Engineer: The target is a NAC domain-containing protein from Vitis: MSGGGMIGRDLETLPVGFRFAPTDEELVDKYLTWKILGMDSEVEIIPEVDVCKWEPWEIPGFSVIKTDDPEWFFFSLLDYKYSNGSRSNRATNAGYWKPTGQDRGIFSGTNKEVIGTKKTLVFYRGRGRGAIRTNWVIHEYHTNIASLPANCNKDTAGRVVELRN

The starting nanobody, numbered sequentially along its chain, is: EVKLVESGGGLVQPGGSLRLSCAASGFTFRISVMAWYRQTPGKQRDLVADIMPNGTTKYGDSVKGRFTISRDNTKNTVYLQMNSLKPEDTAVYYCTAGRPPMRGPRISYDSWGQGTQVTVSS

Folding the sequences together gives this model.
């Protein structure tokens, strides 16, 4: 197979000088959609992590992609619902994730259709008034549920997150 | 079918060394957290060491500095190099594989080997 056959299939053997750098559209329209459809082999490059069970500095250890960039991608349920129907618990032992800024629409590049949303969260170390803002950031990507095929299991829809430091 | 086969156990004198190996098959090794646990009779299994897909390691306090976990993703094998062995290291050593679930516990360890006996005679 020519060099083109290795790109996009091999998690650990990306060509020298190449990196995994999906666009916001690709994360939602391809990877998250494939995960929701149960196409696990297509999304092996993006591991699962319950980001509320790990400190942010522990999470990069689950990435299989070799990169010098301080960014990592995971499937997660960061906005996991509380029993009372509110948003998920975002606390860890060392701190908590806090939403910042406005949610942003993610558009199809062809027709400007909104296909998902992007949320930004920042990790604070500690609790309450003494908490200290860190450089750890998550971009949380959601798909527009109405855009998904009718035959997929929408109740188990996860999120894809980009962790940055 | 998931298989984890430990080897390299045996009888050794205090201060000696052993190298355990665990051959894995039936799952995607390179994306898995691999770990060694040990168990003495009547006690729960204790973490000895784990190693993340990217090679990051963690050790139990009693073995830190003496034991080294490593992995070879091309051979689907995880190793435990045990140096400066002590009688309290005597146990059955188990290899296990896990992944962080999208929801739930930090790591779900669903597959375990049969164990290999390590005996350090005083």
């Amino acid at each position: 197979m020519s060099g083109g056959g290795m790109i996009g299939r091999d998690l650990e053997t990306l060509p020298v000088g190449f990196r995994f750098a999906p666009t916001d559209e690709e994360l939602v329209d391809k990877y998250l959609t494939w995960k929701i459809l149960g196409m696990d082999s297509e999304v092996e490059i993006i591991p699962e992590v319950d980001v509320c069970k790990w400190e942010p500095w522990e999470i990069p250890g689950f990435s299989v992609i070799k990169t010098d960039d301080p960014e990592w991608f995971f499937f997660s349920l960061l906005d996991y619902k509380y029993s009372n129907g509110s948003r998920s618990n975002r606390a860890t032992n060392a701190g908590y994730w806090k939403p910042t800024g406005q949610d942003r629409g993610i558009f199809s590049g062809t027709n400007k259709e909104v296909i998902g949303t992007k949320k930004t969260l920042v990790f604070y170390r500690g609790r309450g008034r003494g908490a200290i803002r860190t450089n750890w950031v998550i971009h949380e990507y959601h798909t527009n549920i109405a855009s998904l095929p009718a035959n997929c299991n929408k109740d188990t829809a996860g999120r894809v997150v980009e962790l940055r430091n | 079918e998931v298989k984890l086969v430990e080897s390299g156990g045996g009888l050794v004198q205090p201060g000696g060394s052993l190298r355990l190996s665990c051959a894995a098959s039936g799952f995607t090794f390179r994306i898995s957290v691999m770990a060694w646990y040990r168990q003495t009779p009547g006690k729960q299994r204790d973490l000895v060491a784990d190693i993340m897909p990217n090679g990051t390691t963690k050790y139990g306090d009693s073995v830190k500095g003496r034991f080294t976990i490593s992995r070879d993703n091309t051979k689907n094998t995880v190793y435990l190099q045990m140096n400066s062995l002590k009688p309290e290291d005597t146990a059955v050593y188990y290899c296990t594989a896990g992944r962080p679930p999208m929801r739930g516990p930090r790591i779900s360890y669903d597959s375990w080997g049969q164990g290999t006996q390590v005996t350090v005679s005083s």

All structures and binding effects here come from computation rather than measurement.

The first mutant changes the binder's Arg106 to Pro, in CDR3. The arginine rests against the target's Lys53 and Trp54, hydrogen-bonds with both, and forms a salt bridge with its Glu58. Is binding gained or reduced?

Analyst: Greatly reduced, in the prediction, and no reliable bound pose emerges. Proline removes the backbone NH and restricts the backbone's angles, so it may distort the loop.

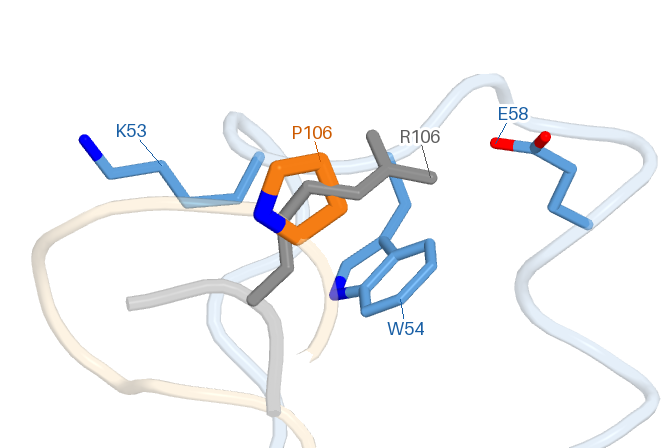
Arg106 to Pro, with the old side chain in gray, the new one in orange, and target residues Lys53, Trp54 and Glu58 in blue. In every panel, a dashed line is a polar contact in that particular model; only those that persist from model to model count as bonds in the text.

Engineer: Gly104, also in CDR3, only grazes the target's Asp50 and Lys53. If the binder carried Gly104 to Arg, would its binding get stronger?

Analyst: No, it is predicted to weaken sharply, and the binder's placement becomes uncertain. A positive charge near an aspartate looks attractive, but the loop may need glycine's small size or backbone freedom.

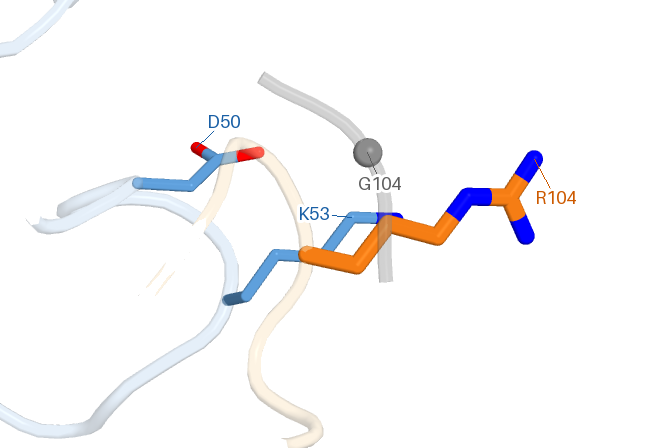
Gly104 to Arg, laid onto the template's pose, with target residues Asp50 and Lys53.

Engineer: Met102 in CDR3 nestles against the target's Glu48, Phe75, Ser76 and Leu77, and its backbone hydrogen-bonds to that glutamate. Does the Met102 to Val mutant hold on more tightly?

Analyst: Seemingly not; its modelled grip loosens greatly, leaving no dependable pose. Valine is short and branches next to the backbone, so it probably cannot reach the target strand around Phe75 as methionine does.

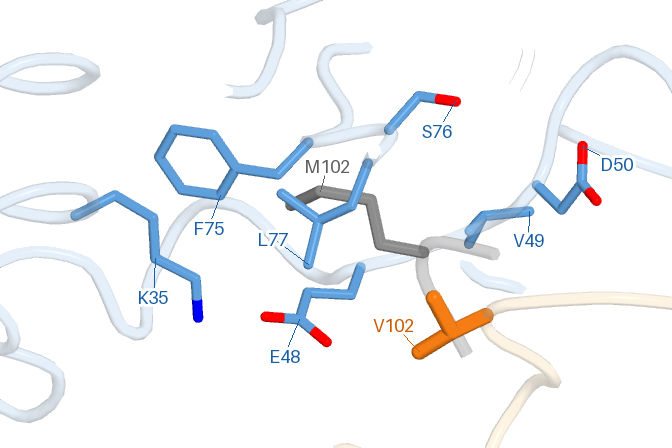
Met102 to Val, with target residues including Glu48, Phe75, Ser76 and Leu77.

Engineer: Is the Met102 to Leu version, at that same patch, a better binder than the template, our best design so far?

Analyst: No, it is predicted to be a far poorer binder, again without a convincing pose. Leucine is hydrophobic and close to methionine in size, which suggests that the slender, flexible shape matters too.

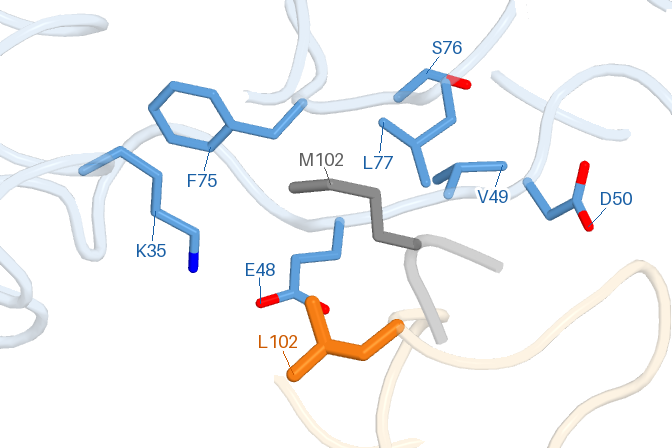
Met102 to Leu, laid onto the template's pose, with target residues including Glu48, Phe75 and Leu77.

Engineer: Given that the methionine touches the target's acidic Glu48, is Met102 to Arg a favourable change?

Analyst: No, it is computed to be strongly unfavourable, with no trustworthy complex. Arginine is long and flexible, but its bulky charged tip probably sits poorly against the target's nonpolar Phe75 and Leu77.

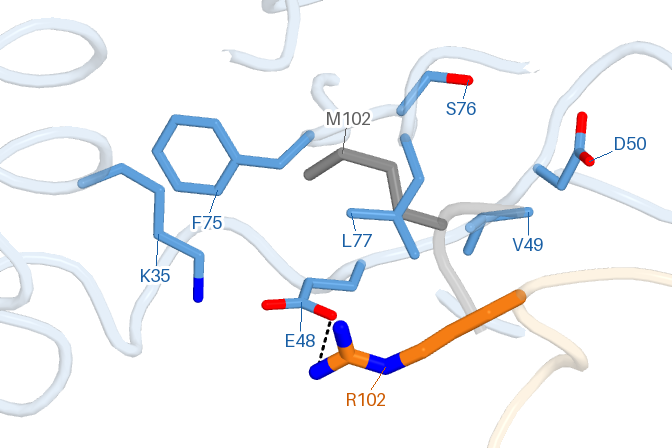
Met102 to Arg, with target residues including Lys35, Glu48, Asp50, Phe75 and Leu77.

Engineer: Back to the binder's Gly104, which brushes the target's Asp50 and Lys53. Is binding gained or reduced with Gly104 to Pro?

Analyst: Predicted binding is much reduced, and the pose is unresolved. Arginine and proline are very different, yet both add bulk and narrow the backbone's options, so either effect could be responsible.

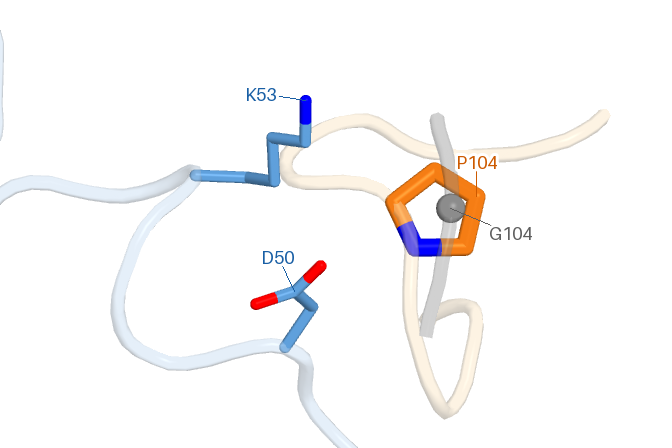
Gly104 to Pro, laid onto the template's pose, with target residues Asp50 and Lys53.

Engineer: In CDR1, Ile31 leans on the target's Val64. Would Ile31 to Pro make binding stronger?

Analyst: No, it is expected to weaken severely instead, and no clear binding mode appears. Proline likely gives up a hydrophobic contact while also bending CDR1.

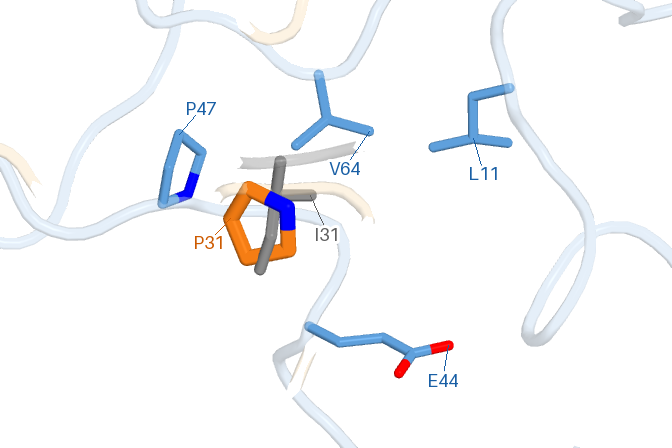
Ile31 to Pro, with target residues Leu11, Glu44, Pro47 and Val64.

Engineer: Pro53 in CDR2 sits against Phe62, in a helix of the target. Does the Pro53 to Met mutant hold on more tightly?

Analyst: Seemingly not; its predicted grip is far looser, and it cannot be placed with confidence. The compact ring may both shape CDR2 and fit the phenylalanine in a way that a flexible chain cannot.

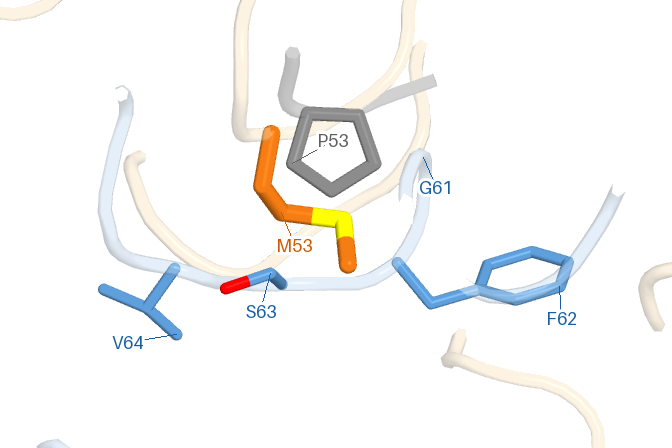
Pro53 to Met, with target residues Gly61, Phe62, Ser63 and Val64.

Engineer: The template is still the starting sequence, with Arg106 engaging the target's Lys53, Trp54 and Glu58. Is the Arg106 to Asn version a better binder?

Analyst: Yes, it is predicted to be the better binder, and it becomes the template. Asn106 makes no steady contact with the target, but over in CDR1, Thr28 gains a hydrogen bond to the target's Glu44, and both Thr28 and Ile31 now lie against that glutamate. The binder may settle a little differently without the long arginine. Since the arginine's contacts are dispensable, the earlier proline result probably reflects backbone strain.

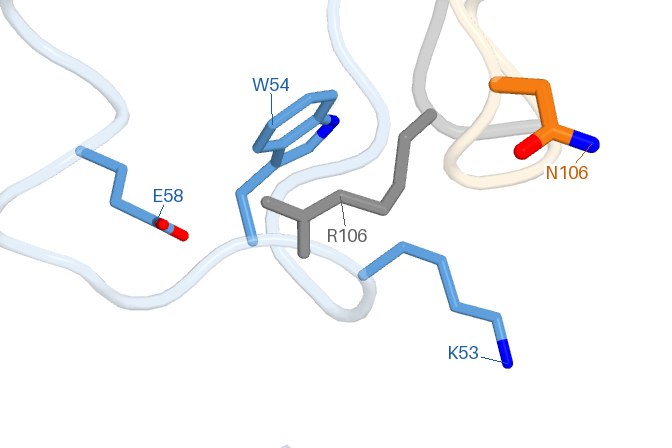
Arg106 to Asn, with target residues Lys53, Trp54 and Glu58.

Engineer: In this new template, Thr28 touches and hydrogen-bonds to the target's Glu44. Is Thr28 to Pro a favourable change?

Analyst: No, it is predicted to be unfavourable. Pro28 hardly reaches the glutamate, and the binder's Ile31 loses contact with it too. Removing threonine's hydroxyl and backbone NH leaves no hydrogen-bond donor here, which plausibly loosens this edge of the interface.

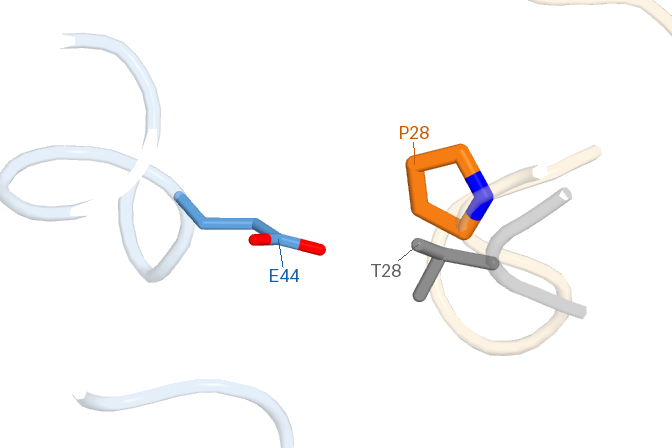
Thr28 to Pro, with target residue Glu44.

Engineer: Asn54 in CDR2 lies against the target's Gly61, and their backbones share a hydrogen bond. Is binding gained or reduced with Asn54 to Thr?

Analyst: Heavily reduced, by the prediction, with no credible pose. Although the bond runs between backbones, the side chain can still matter: asparagine readily adopts turn shapes that threonine resists, and the bond may depend on one.

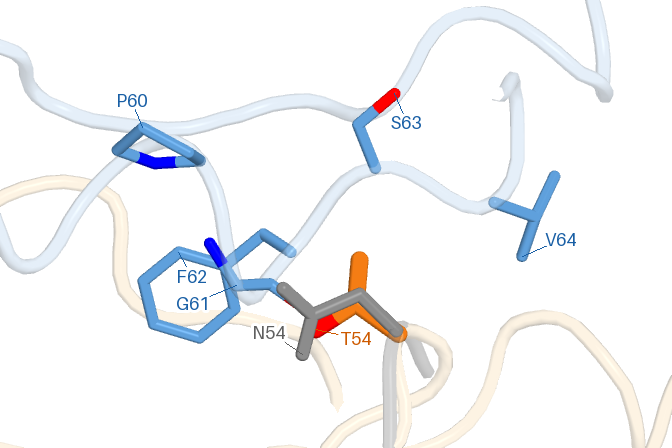
Asn54 to Thr, laid onto the template's pose, with target residues including Pro60, Gly61 and Phe62.

Engineer: Nearby in CDR2, Met52 covers the target's Gly61 and Phe62. If the binder carried Met52 to His, would binding get stronger?

Analyst: No, it is expected to weaken instead. His52 still meets the phenylalanine but no longer the glycine. A rigid, more polar ring probably follows this surface less closely than methionine does.

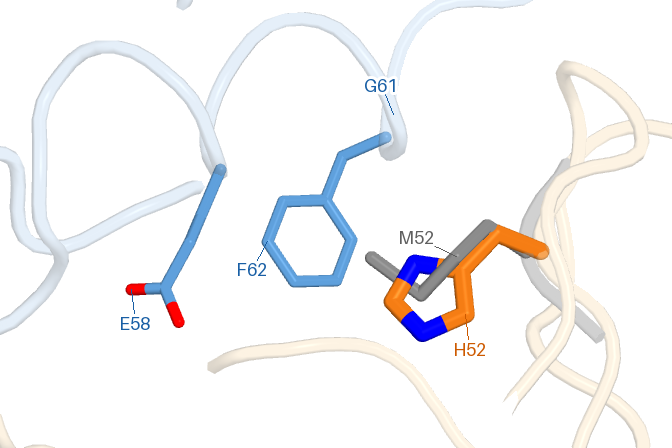
Met52 to His, with target residues Glu58, Gly61 and Phe62.

Engineer: Pro105 in CDR3 makes only glancing contact with the target's Lys53 and Trp54. Does the Pro105 to Ala mutant hold on more tightly?

Analyst: Seemingly not; its computed grip loosens greatly. Ala105 actually makes fuller contact with both residues, but the binder's Pro101 loses its backbone hydrogen bond with the target's Asp50, and the binder's Arg103 leaves the target's Leu77. The proline likely helps by holding the rest of the loop in shape.

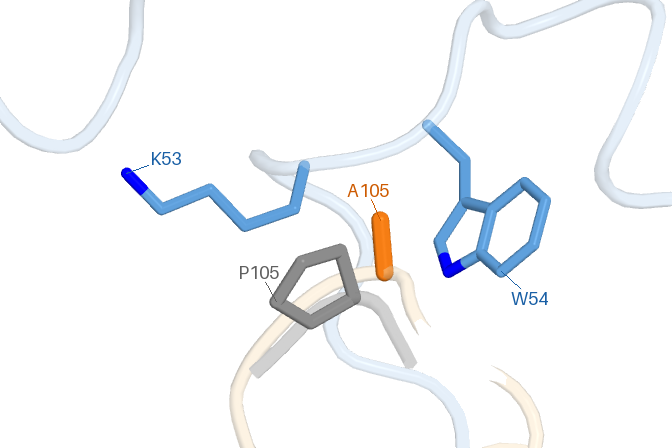
Pro105 to Ala, with target residues Lys53 and Trp54.

Engineer: Pro100 in CDR3 fits against the target's Val49 and Phe62. Is the Pro100 to Tyr version a better binder than the template?

Analyst: No, it is predicted to be much poorer, with no well-defined complex. Tyrosine may be too large for the space, and it also removes a constraint on the loop.

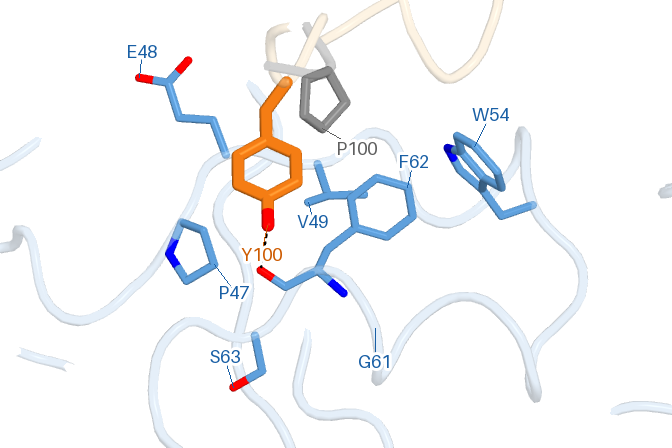
Pro100 to Tyr, with target residues including Val49, Trp54 and Phe62.

Engineer: With Asn106 in the template, the backbone of Gly104 hydrogen-bonds to the target's Asp50. Is Gly104 to Arg favourable in this setting?

Analyst: No, it is again computed to be highly unfavourable, without a reliable pose. The penalty persists with the binder's Arg106 gone, which points to size or backbone geometry more than to repulsion between two arginines.

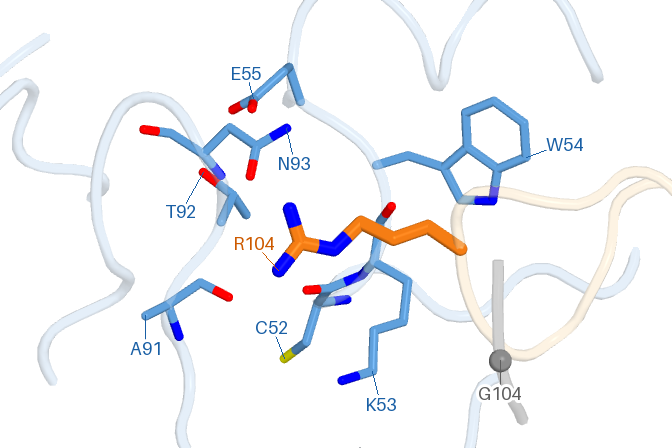
Gly104 to Arg, laid onto the template's pose, with target residues including Lys53, Trp54, Glu55 and Thr92.

Engineer: The binder's Met102 still contacts the target's Glu48, Phe75, Ser76 and Leu77. Is binding gained or reduced with Met102 to Trp?

Analyst: Predicted binding is reduced by a wide margin, and the binder finds no convincing position. The broad, rigid ring probably does not fit. Alongside valine, leucine and arginine, this suggests a site suited to a slim, flexible, uncharged chain.

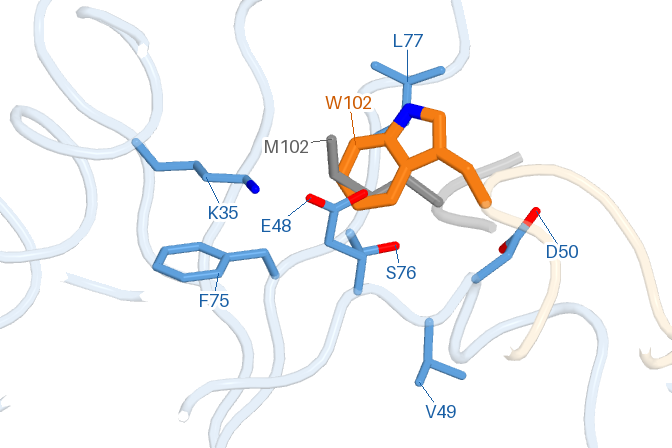
Met102 to Trp, with target residues including Glu48, Phe75, Ser76 and Leu77.

Engineer: Ser32 in CDR1 has no lasting contact with the target. If the binder carried Ser32 to Tyr, would binding get stronger?

Analyst: Yes, it is predicted to get stronger, and the mutation joins the template. Tyr32 has no lasting target contact either. Elsewhere, the binder's Arg30 now meets the target's Glu12, and the binder's Arg99 hydrogen-bonds to the backbone of the target's Glu44. In exchange, Thr28 stops resting against that glutamate, Pro100 parts from the target's Val49, and Pro101 loses its backbone bond with the target's Asp50. Tyrosine may shift how the loops sit, but the contacts alone do not explain the gain.

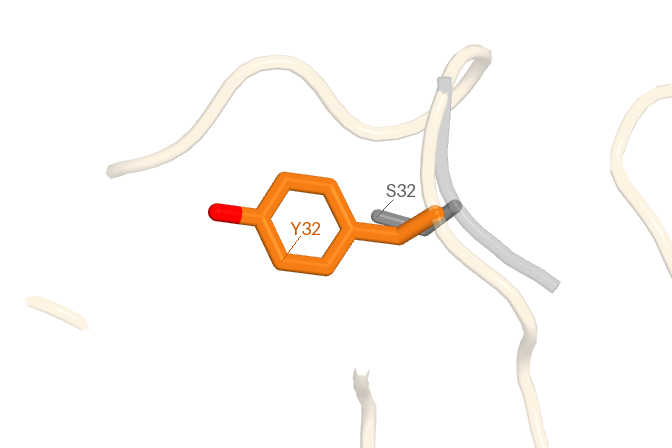
Ser32 to Tyr, with no target residue close enough to be drawn.

Engineer: Which design is best overall?

Analyst: The one carrying Arg106 to Asn and Ser32 to Tyr. It is predicted to bind far better than the start, with moderate confidence in the modelled interface. Its sequence is: EVKLVESGGGLVQPGGSLRLSCAASGFTFRIYVMAWYRQTPGKQRDLVADIMPNGTTKYGDSVKGRFTISRDNTKNTVYLQMNSLKPEDTAVYYCTAGRPPMRGPNISYDSWGQGTQVTVSS

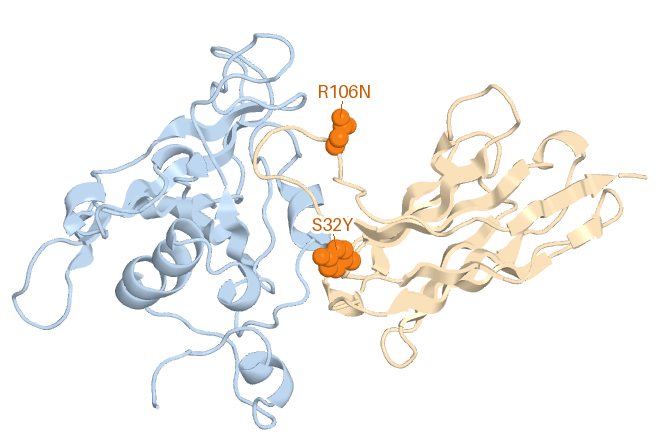
The final complex, with the target in pale blue, the binder in pale orange, and the changed side chains, Tyr32 and Asn106, as orange spheres.

Engineer: What does this target want from a binder?

Analyst: The predictions favour a close, nonpolar fit around the target's Phe62, supplied by the binder's Val33, Met52, Pro53, Pro100 and Ile107. At a second patch, formed by the target's Glu48, Phe75, Ser76 and Leu77, they prefer the binder's slender Met102 to every branched, charged or aromatic replacement tried. In CDR1 they favour hydrophobic Ile31 against the target's Val64, and a hydrogen-bond donor, Thr28, facing the target's Glu44.

They also favour keeping the binder residues that appear to shape the loops: Asn54 and Gly104, whose backbones bond to the target's Gly61 and Asp50 respectively, and the prolines at 53, 100 and 105. They argue against new prolines at binder positions 28, 31, 104 and 106, and against added bulk at 100 or 104. Finally, they prefer a small, neutral asparagine at 106 and an aromatic tyrosine at 32, neither in steady contact with the target, which suggests that how the loops sit can matter more than keeping an individual salt bridge.